Design review of a minibinder against a Staphylococcus aureus sortase domain protein

The starting design was a 64-residue minibinder with a helix and three strands, modelled against a sortase domain-containing protein from Staphylococcus aureus. All structures and outcomes here come from a structural model and are predictions that have not been checked by experiment.

Target sequence: MCIRDSHNTILYGHHVGDNTMFDVLEDYLKQSFYEKHKIIEFDNKYGKYQLQVFSAYKTTTKDNYIRTDFENDQDYQQFLDETKRKSVINSDVNVTVKDKIMTLSTCEDAYSETTKRIVVVAKIIKVS

Starting binder sequence: LPRMRPPVFYLPDDELELTPEVIAEIERMEREAAARGYRPLAVGLLRDEDGNPYVHLHTIPADQ

The binder paired with two target strands through backbone hydrogen bonds. Its first strand joined Y10 to target Y12, and its third joined L57 and T59 to target D43 and E41. Binder F9, L41, L46, H58 and I60 covered a largely hydrophobic surface that included target L11, V24, I40, F42 and L104. Binder R36 formed salt bridges with target E41 and D43, while binder D48 and Y54 met the target loop at K45. Each mutant was made from the baseline, the best design up to that point, and compared with it.

1. E25R, in the binder's helix, was disfavored by the calculation. E25 had no steady contact with the target, yet the mutant could not be docked with confidence. The contacts did not explain this, though the charge reversal may have disturbed the binder itself. The starting design remained the baseline.

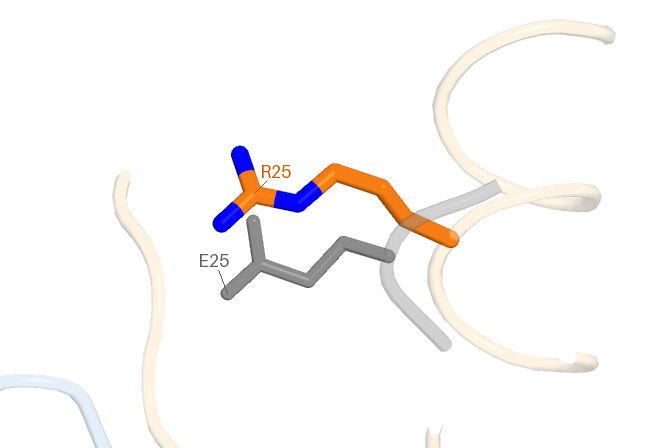
E25R laid onto the earlier pose, with no target residue near enough to draw; close-ups show the old side chain in gray, the new in orange and target residues in blue. In every panel, a dashed line is a polar contact in that particular model; the discussion ignores those that don't recur across predictions.

2. L11V, in the loop after the binder's first strand, had a positive predicted effect. The leucine had rested against target M1, whereas the shorter valine only grazed target I10 and L11. Binder P12 gained packing on target I10, and binder R36 lost its salt bridge to E41. The smaller side chain may have let the loop settle closer to the target strand. L11V was carried forward.

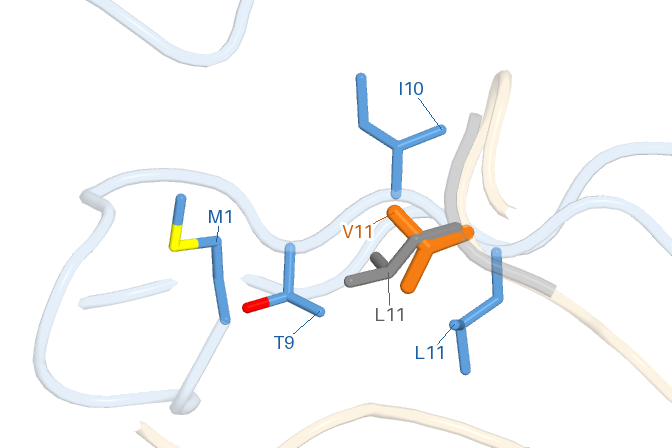
L11V with target M1, T9, I10 and L11.

3. Y38R, on the second strand, was computed to be favorable. The tyrosine had packed against target E41 and hydrogen-bonded to it. Arginine kept the packing and formed a salt bridge, so the gain plausibly came from giving this carboxylate a positive partner. The edit joined the baseline.

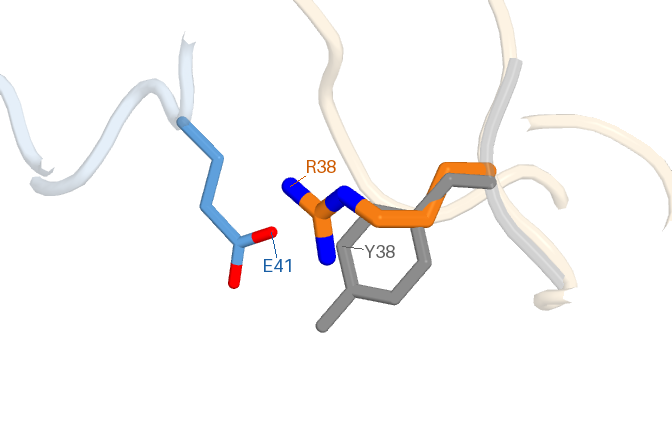
Y38R with target E41.

4. E15G, R36L, E49D and L57V together were strongly disfavored. In the baseline, the loop residue E15 hydrogen-bonded to target H14, and R36 on the helix paired with target D43. E49, in another loop, had no steady partner, and L57 on the third strand bonded to D43 through its backbone. The mutant had no reliable binding pose. Removing the polar contacts may have contributed, but no single edit could be blamed, and none was kept.

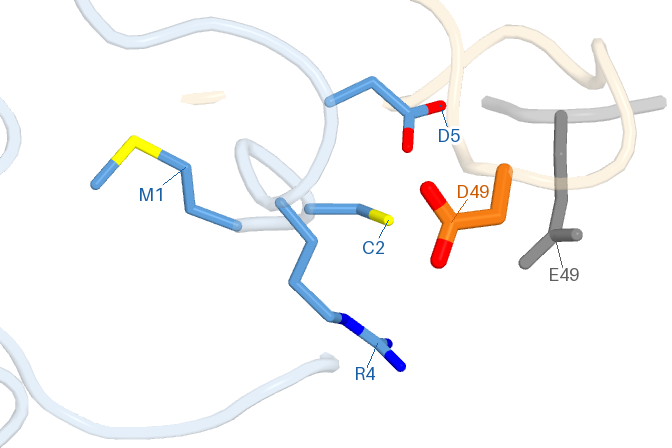
E49D with target M1, C2, R4 and D5.

5. The predicted effect of combining R36D, R38K, Y54A and H58N was strongly negative. R36D put an acid where arginine had paired with target D43, and R38K shortened the partner of target E41. On the third strand, Y54A removed the ring lying over target N44, K45 and Y46, and H58N removed the one against F42 and M102. The model could not place this mutant confidently, and the effects of the edits could not be separated. All were discarded.

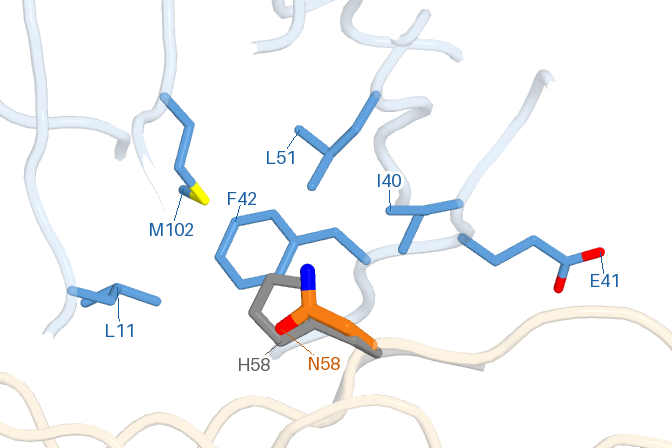
H58N with target L11, I40, E41, F42, L51 and M102.

6. R38H was computed to be unfavorable. Histidine still packed against target E41, but the salt bridge was gone. Since histidine is shorter and mostly uncharged at neutral pH, this agreed with the tyrosine comparison: contact with E41 appeared to be worth more when it came with a positive charge. R38 stayed.

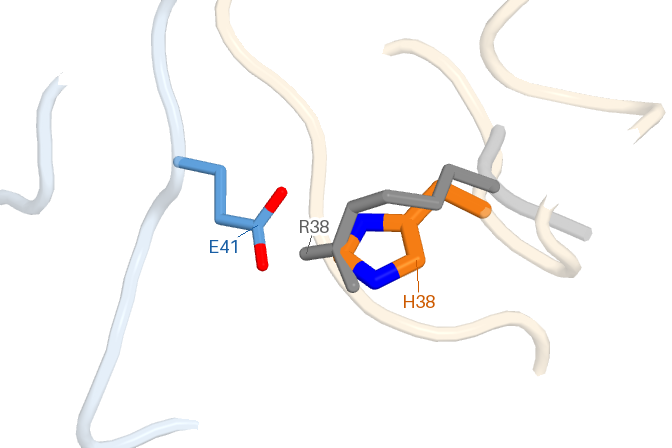
R38H with target E41.

7. The calculation favored L41I, on the second strand. Both side chains packed against target V24 and I40, so the contacts alone did not account for the gain. Isoleucine branches at the beta carbon and generally suits strands, which may have steadied the binder or refined the fit. This mutant became the baseline.

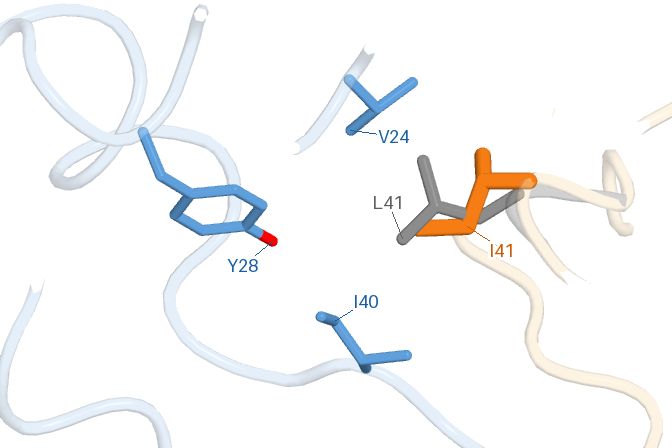
L41I with target V24, Y28 and I40.

8. P7Y, in the loop before the first strand, had a large negative predicted effect. The proline had only brushed target H14, and the tyrosine found no steady partner. The binder shifted on the target, with its H58 gaining contact with I40 and its P12 losing I10. Either the added bulk or the loss of proline's rigidity could have caused the movement. The edit was dropped.

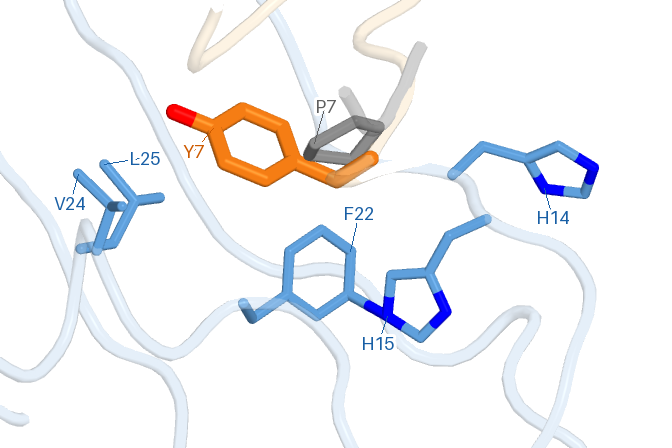
P7Y with target H14, H15, F22, V24 and L25.

9. L46R, on the second strand, was strongly disfavored by the calculation. The leucine had packed on target L11, but the arginine left that residue and made only glancing contact with target M1. Binder H56 also lost its hydrogen bond to target N44. In this background the charged side chain seemed unable to keep L11 covered, and the baseline was unchanged.

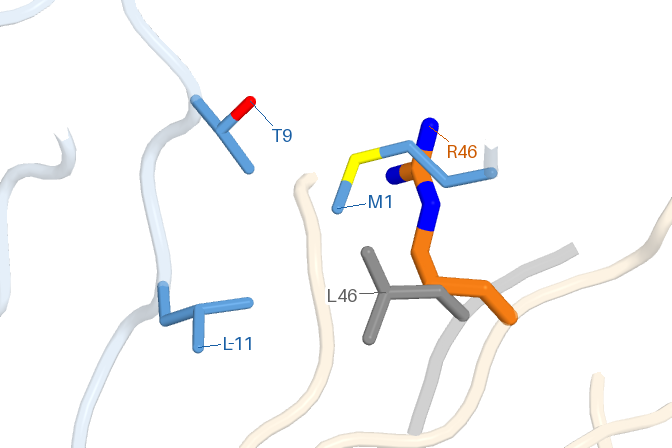
L46R with target M1, T9 and L11.

10. For H58L, on the third strand, the predicted effect was negative. Histidine had touched target F42 and M102. Leucine kept F42 and reached I40, L51 and L104, but gave up M102, while binder P12 lost target I10. Wider hydrophobic contact was therefore not enough, perhaps because the branched side chain fitted this pocket less well than a flat ring. H58 was retained.

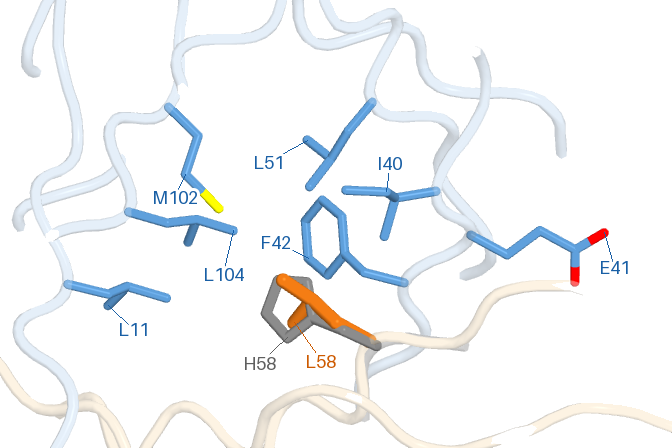
H58L with target L11, I40, E41, F42, L51, M102 and L104.

11. I23V, L46R, H56D and H58F in combination were computed to be favorable. F58 kept the histidine's contacts with target F42 and M102 and extended to L11, I40, L51 and L104. Nearby on the third strand, D56 preserved the hydrogen bond to target N44 and the packing on F42, though not the packing on N44. Position 23, in the helix, had no steady target contact before or after. Binder V8 gained a backbone hydrogen bond to target H14, lengthening the strand pairing. Unlike in mutant 9, R46 lay against target L11, possibly because the nearby acid D56 helped accommodate its charge. Better filling of the pocket was a plausible source of the gain, but no edit was isolated. All four were carried forward.

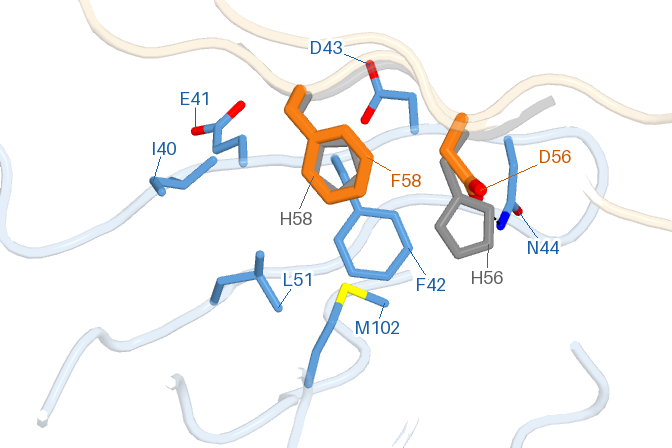
H58F and H56D with target I40, E41, F42, D43, N44, L51 and M102.

12. Y54S was computed to be highly unfavorable. The tyrosine had spread across target N44, K45 and Y46, whereas serine merely grazed M1 and K45. Binder D56 picked up packing on target M1 and a hydrogen bond to its backbone, but binder P12 lost I10 and Y12, and R46 lost L11. Losses this widespread suggested that the ring helped seat the whole binder. Y54 stayed.

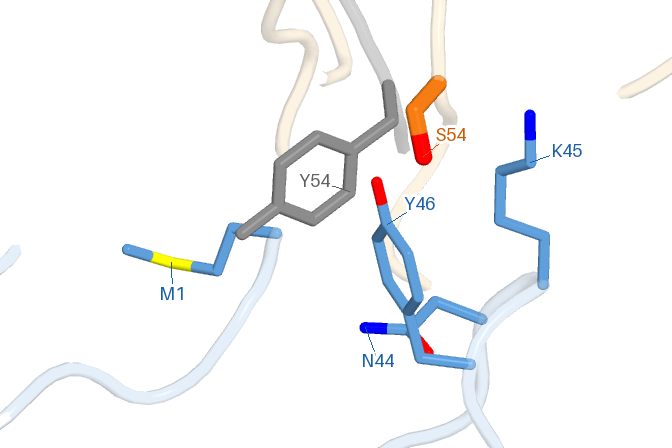
Y54S with target M1, N44, K45 and Y46.

13. The calculation strongly disfavored D48L, on the second strand. Aspartate had packed against target K45 and formed a salt bridge with it. Leucine lay against target Y46 instead, and binder M29 lost its contact with target D43. Hydrophobic packing seemed a poor substitute for the charge pair at this loop, and the edit was not kept.

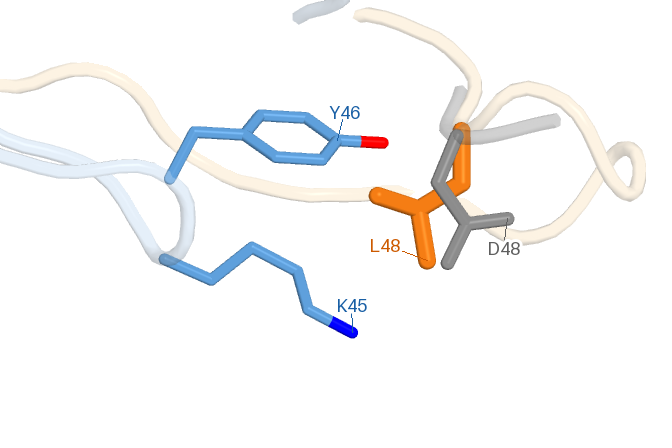
D48L with target K45 and Y46.

14. F9V, on the first strand, had a negative predicted effect. Valine kept the contacts with target L11, Y12 and G13 and added F22, but fell short of L25 and L104. The longer reach of phenylalanine into this hydrophobic patch probably accounted for the difference. The baseline kept F9.

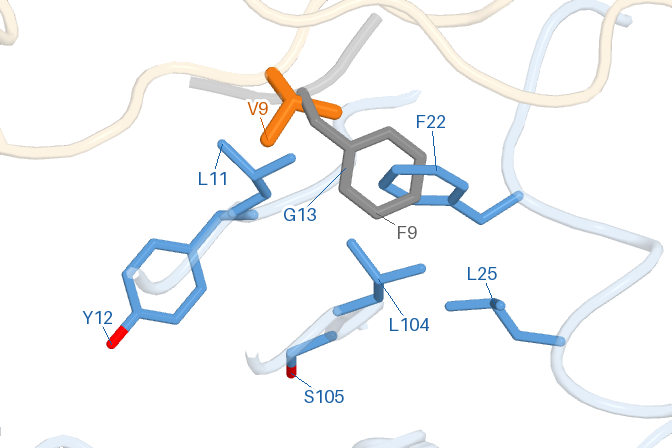
F9V with target L11, Y12, G13, F22, L25, L104 and S105.

15. R5N, M29Q, Y54H and F58Y, made together, were strongly disfavored. Position 5, in the opening loop, had no steady contact either way. Q29 lost the methionine's packing on target D43, H54 no longer reached target Y46, and Y58 stayed in the pocket but lost L104. Binder Y10 also came off target H14, R46 came off L11, and D56 lost its hydrogen bond to N44. A hydroxyl may be costly in so hydrophobic a pocket, but its share of the decline could not be determined. None of these edits was adopted.

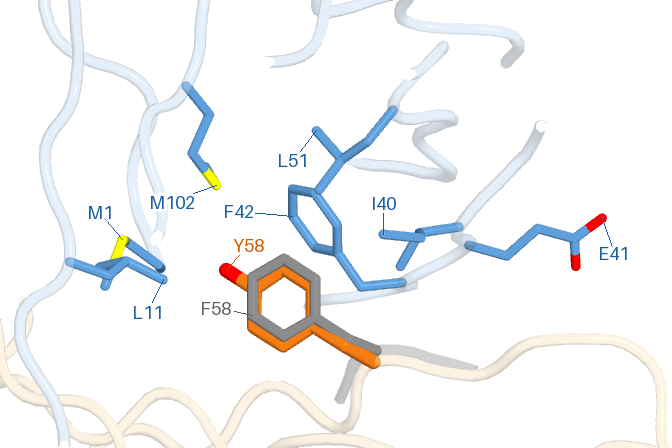
F58Y with target M1, L11, I40, E41, F42, L51 and M102.

16. F58M was computed to be unfavorable. Methionine held target L11, I40, F42 and L104 but lost L51 and M102, and binder F9 came away from L11, L25 and L104. Binder R38 gained a hydrogen bond to the backbone of target I39, while Y54 reached target M1 and P61 packed on H37, but these did not compensate. The rigid ring apparently filled the pocket better and helped keep F9 seated. F58 remained.

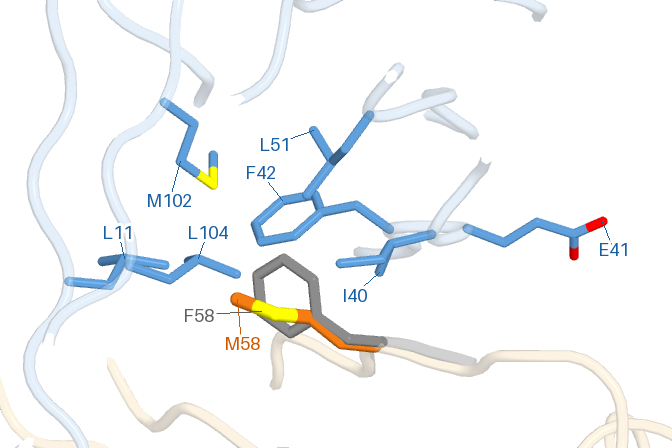
F58M with target L11, I40, E41, F42, L51, M102 and L104.

17. The predicted effect of P7N was negative. Where proline had only skimmed target H14, asparagine packed on target M21, as did binder F9. The added contacts did not explain the outcome. With tyrosine also disfavored here, proline's restraint on the backbone may have mattered more than side-chain contact. P7 was kept.

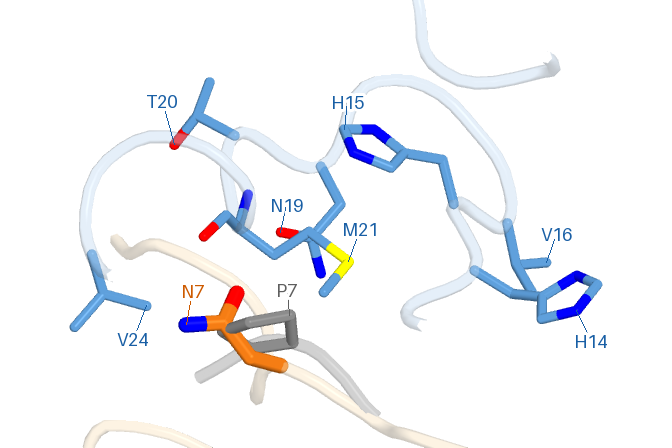
P7N with target H14, H15, V16, N19, T20, M21 and V24.

18. R5Y, F58V, I60Y and P61N as a set were computed to be highly unfavorable. V58 retained only target F42 from the pocket. Further along the third strand, Y60 traded the isoleucine's contacts with target H37 and I40 for V24. N61 touched H37 as lightly as the proline had, and position 5 again had no steady partner. Binder F9 lost target L25 and L104, and P12 lost I10. An underfilled pocket was a likely contributor, though the edits were not tested separately. The baseline stood.

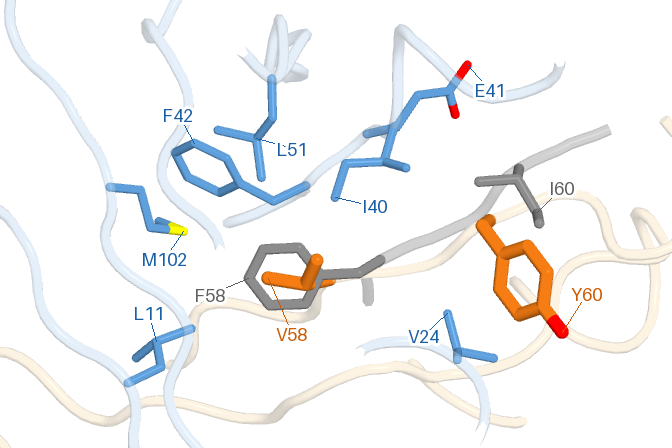
F58V and I60Y with target L11, V24, I40, E41, F42, L51 and M102.

The best design overall was mutant 11, which carried L11V, I23V, Y38R, L41I, L46R, H56D and H58F. The calculation strongly favored it over the starting design and modelled its interface with confidence.

Final binder sequence: LPRMRPPVFYVPDDELELTPEVVAEIERMEREAAARGRRPIAVGLRRDEDGNPYVDLFTIPADQ

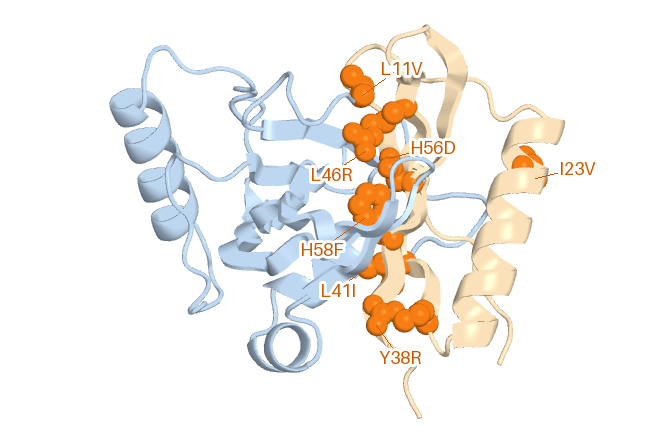
The final complex, with the target in pale blue, the binder in pale orange and the side chains that differ from the start as orange spheres.

For this target, the predictions favored a binder that paired its backbone with both target strands, at Y12 and H14 and at E41 and D43, and filled the hydrophobic surface between them. Phenylalanine was preferred at binder position 9, reaching target L25 and L104, and at 58, in the pocket of target L11, I40, F42, L51 and M102. Isoleucine suited position 41 against target V24 and I40. Around that core, the favored side chains were arginine at 38 for target E41, aspartate at 48 for K45, and tyrosine at 54 across N44 to Y46. The best design also kept R36 beside target E41 and D43 and a hydrogen bond from position 56 to N44. In the loops, the model preferred proline at 7 and valine over leucine at 11.

The predictions argued against smaller or non-aromatic side chains at 9, 54 and 58, and against removing the charges at 38 and 48. Arginine at 46 was tolerated only alongside the other edits of mutant 11, where it still covered target L11. Extra contacts did not reliably improve a design, and even a position away from the interface, such as E25, was not safe to change freely.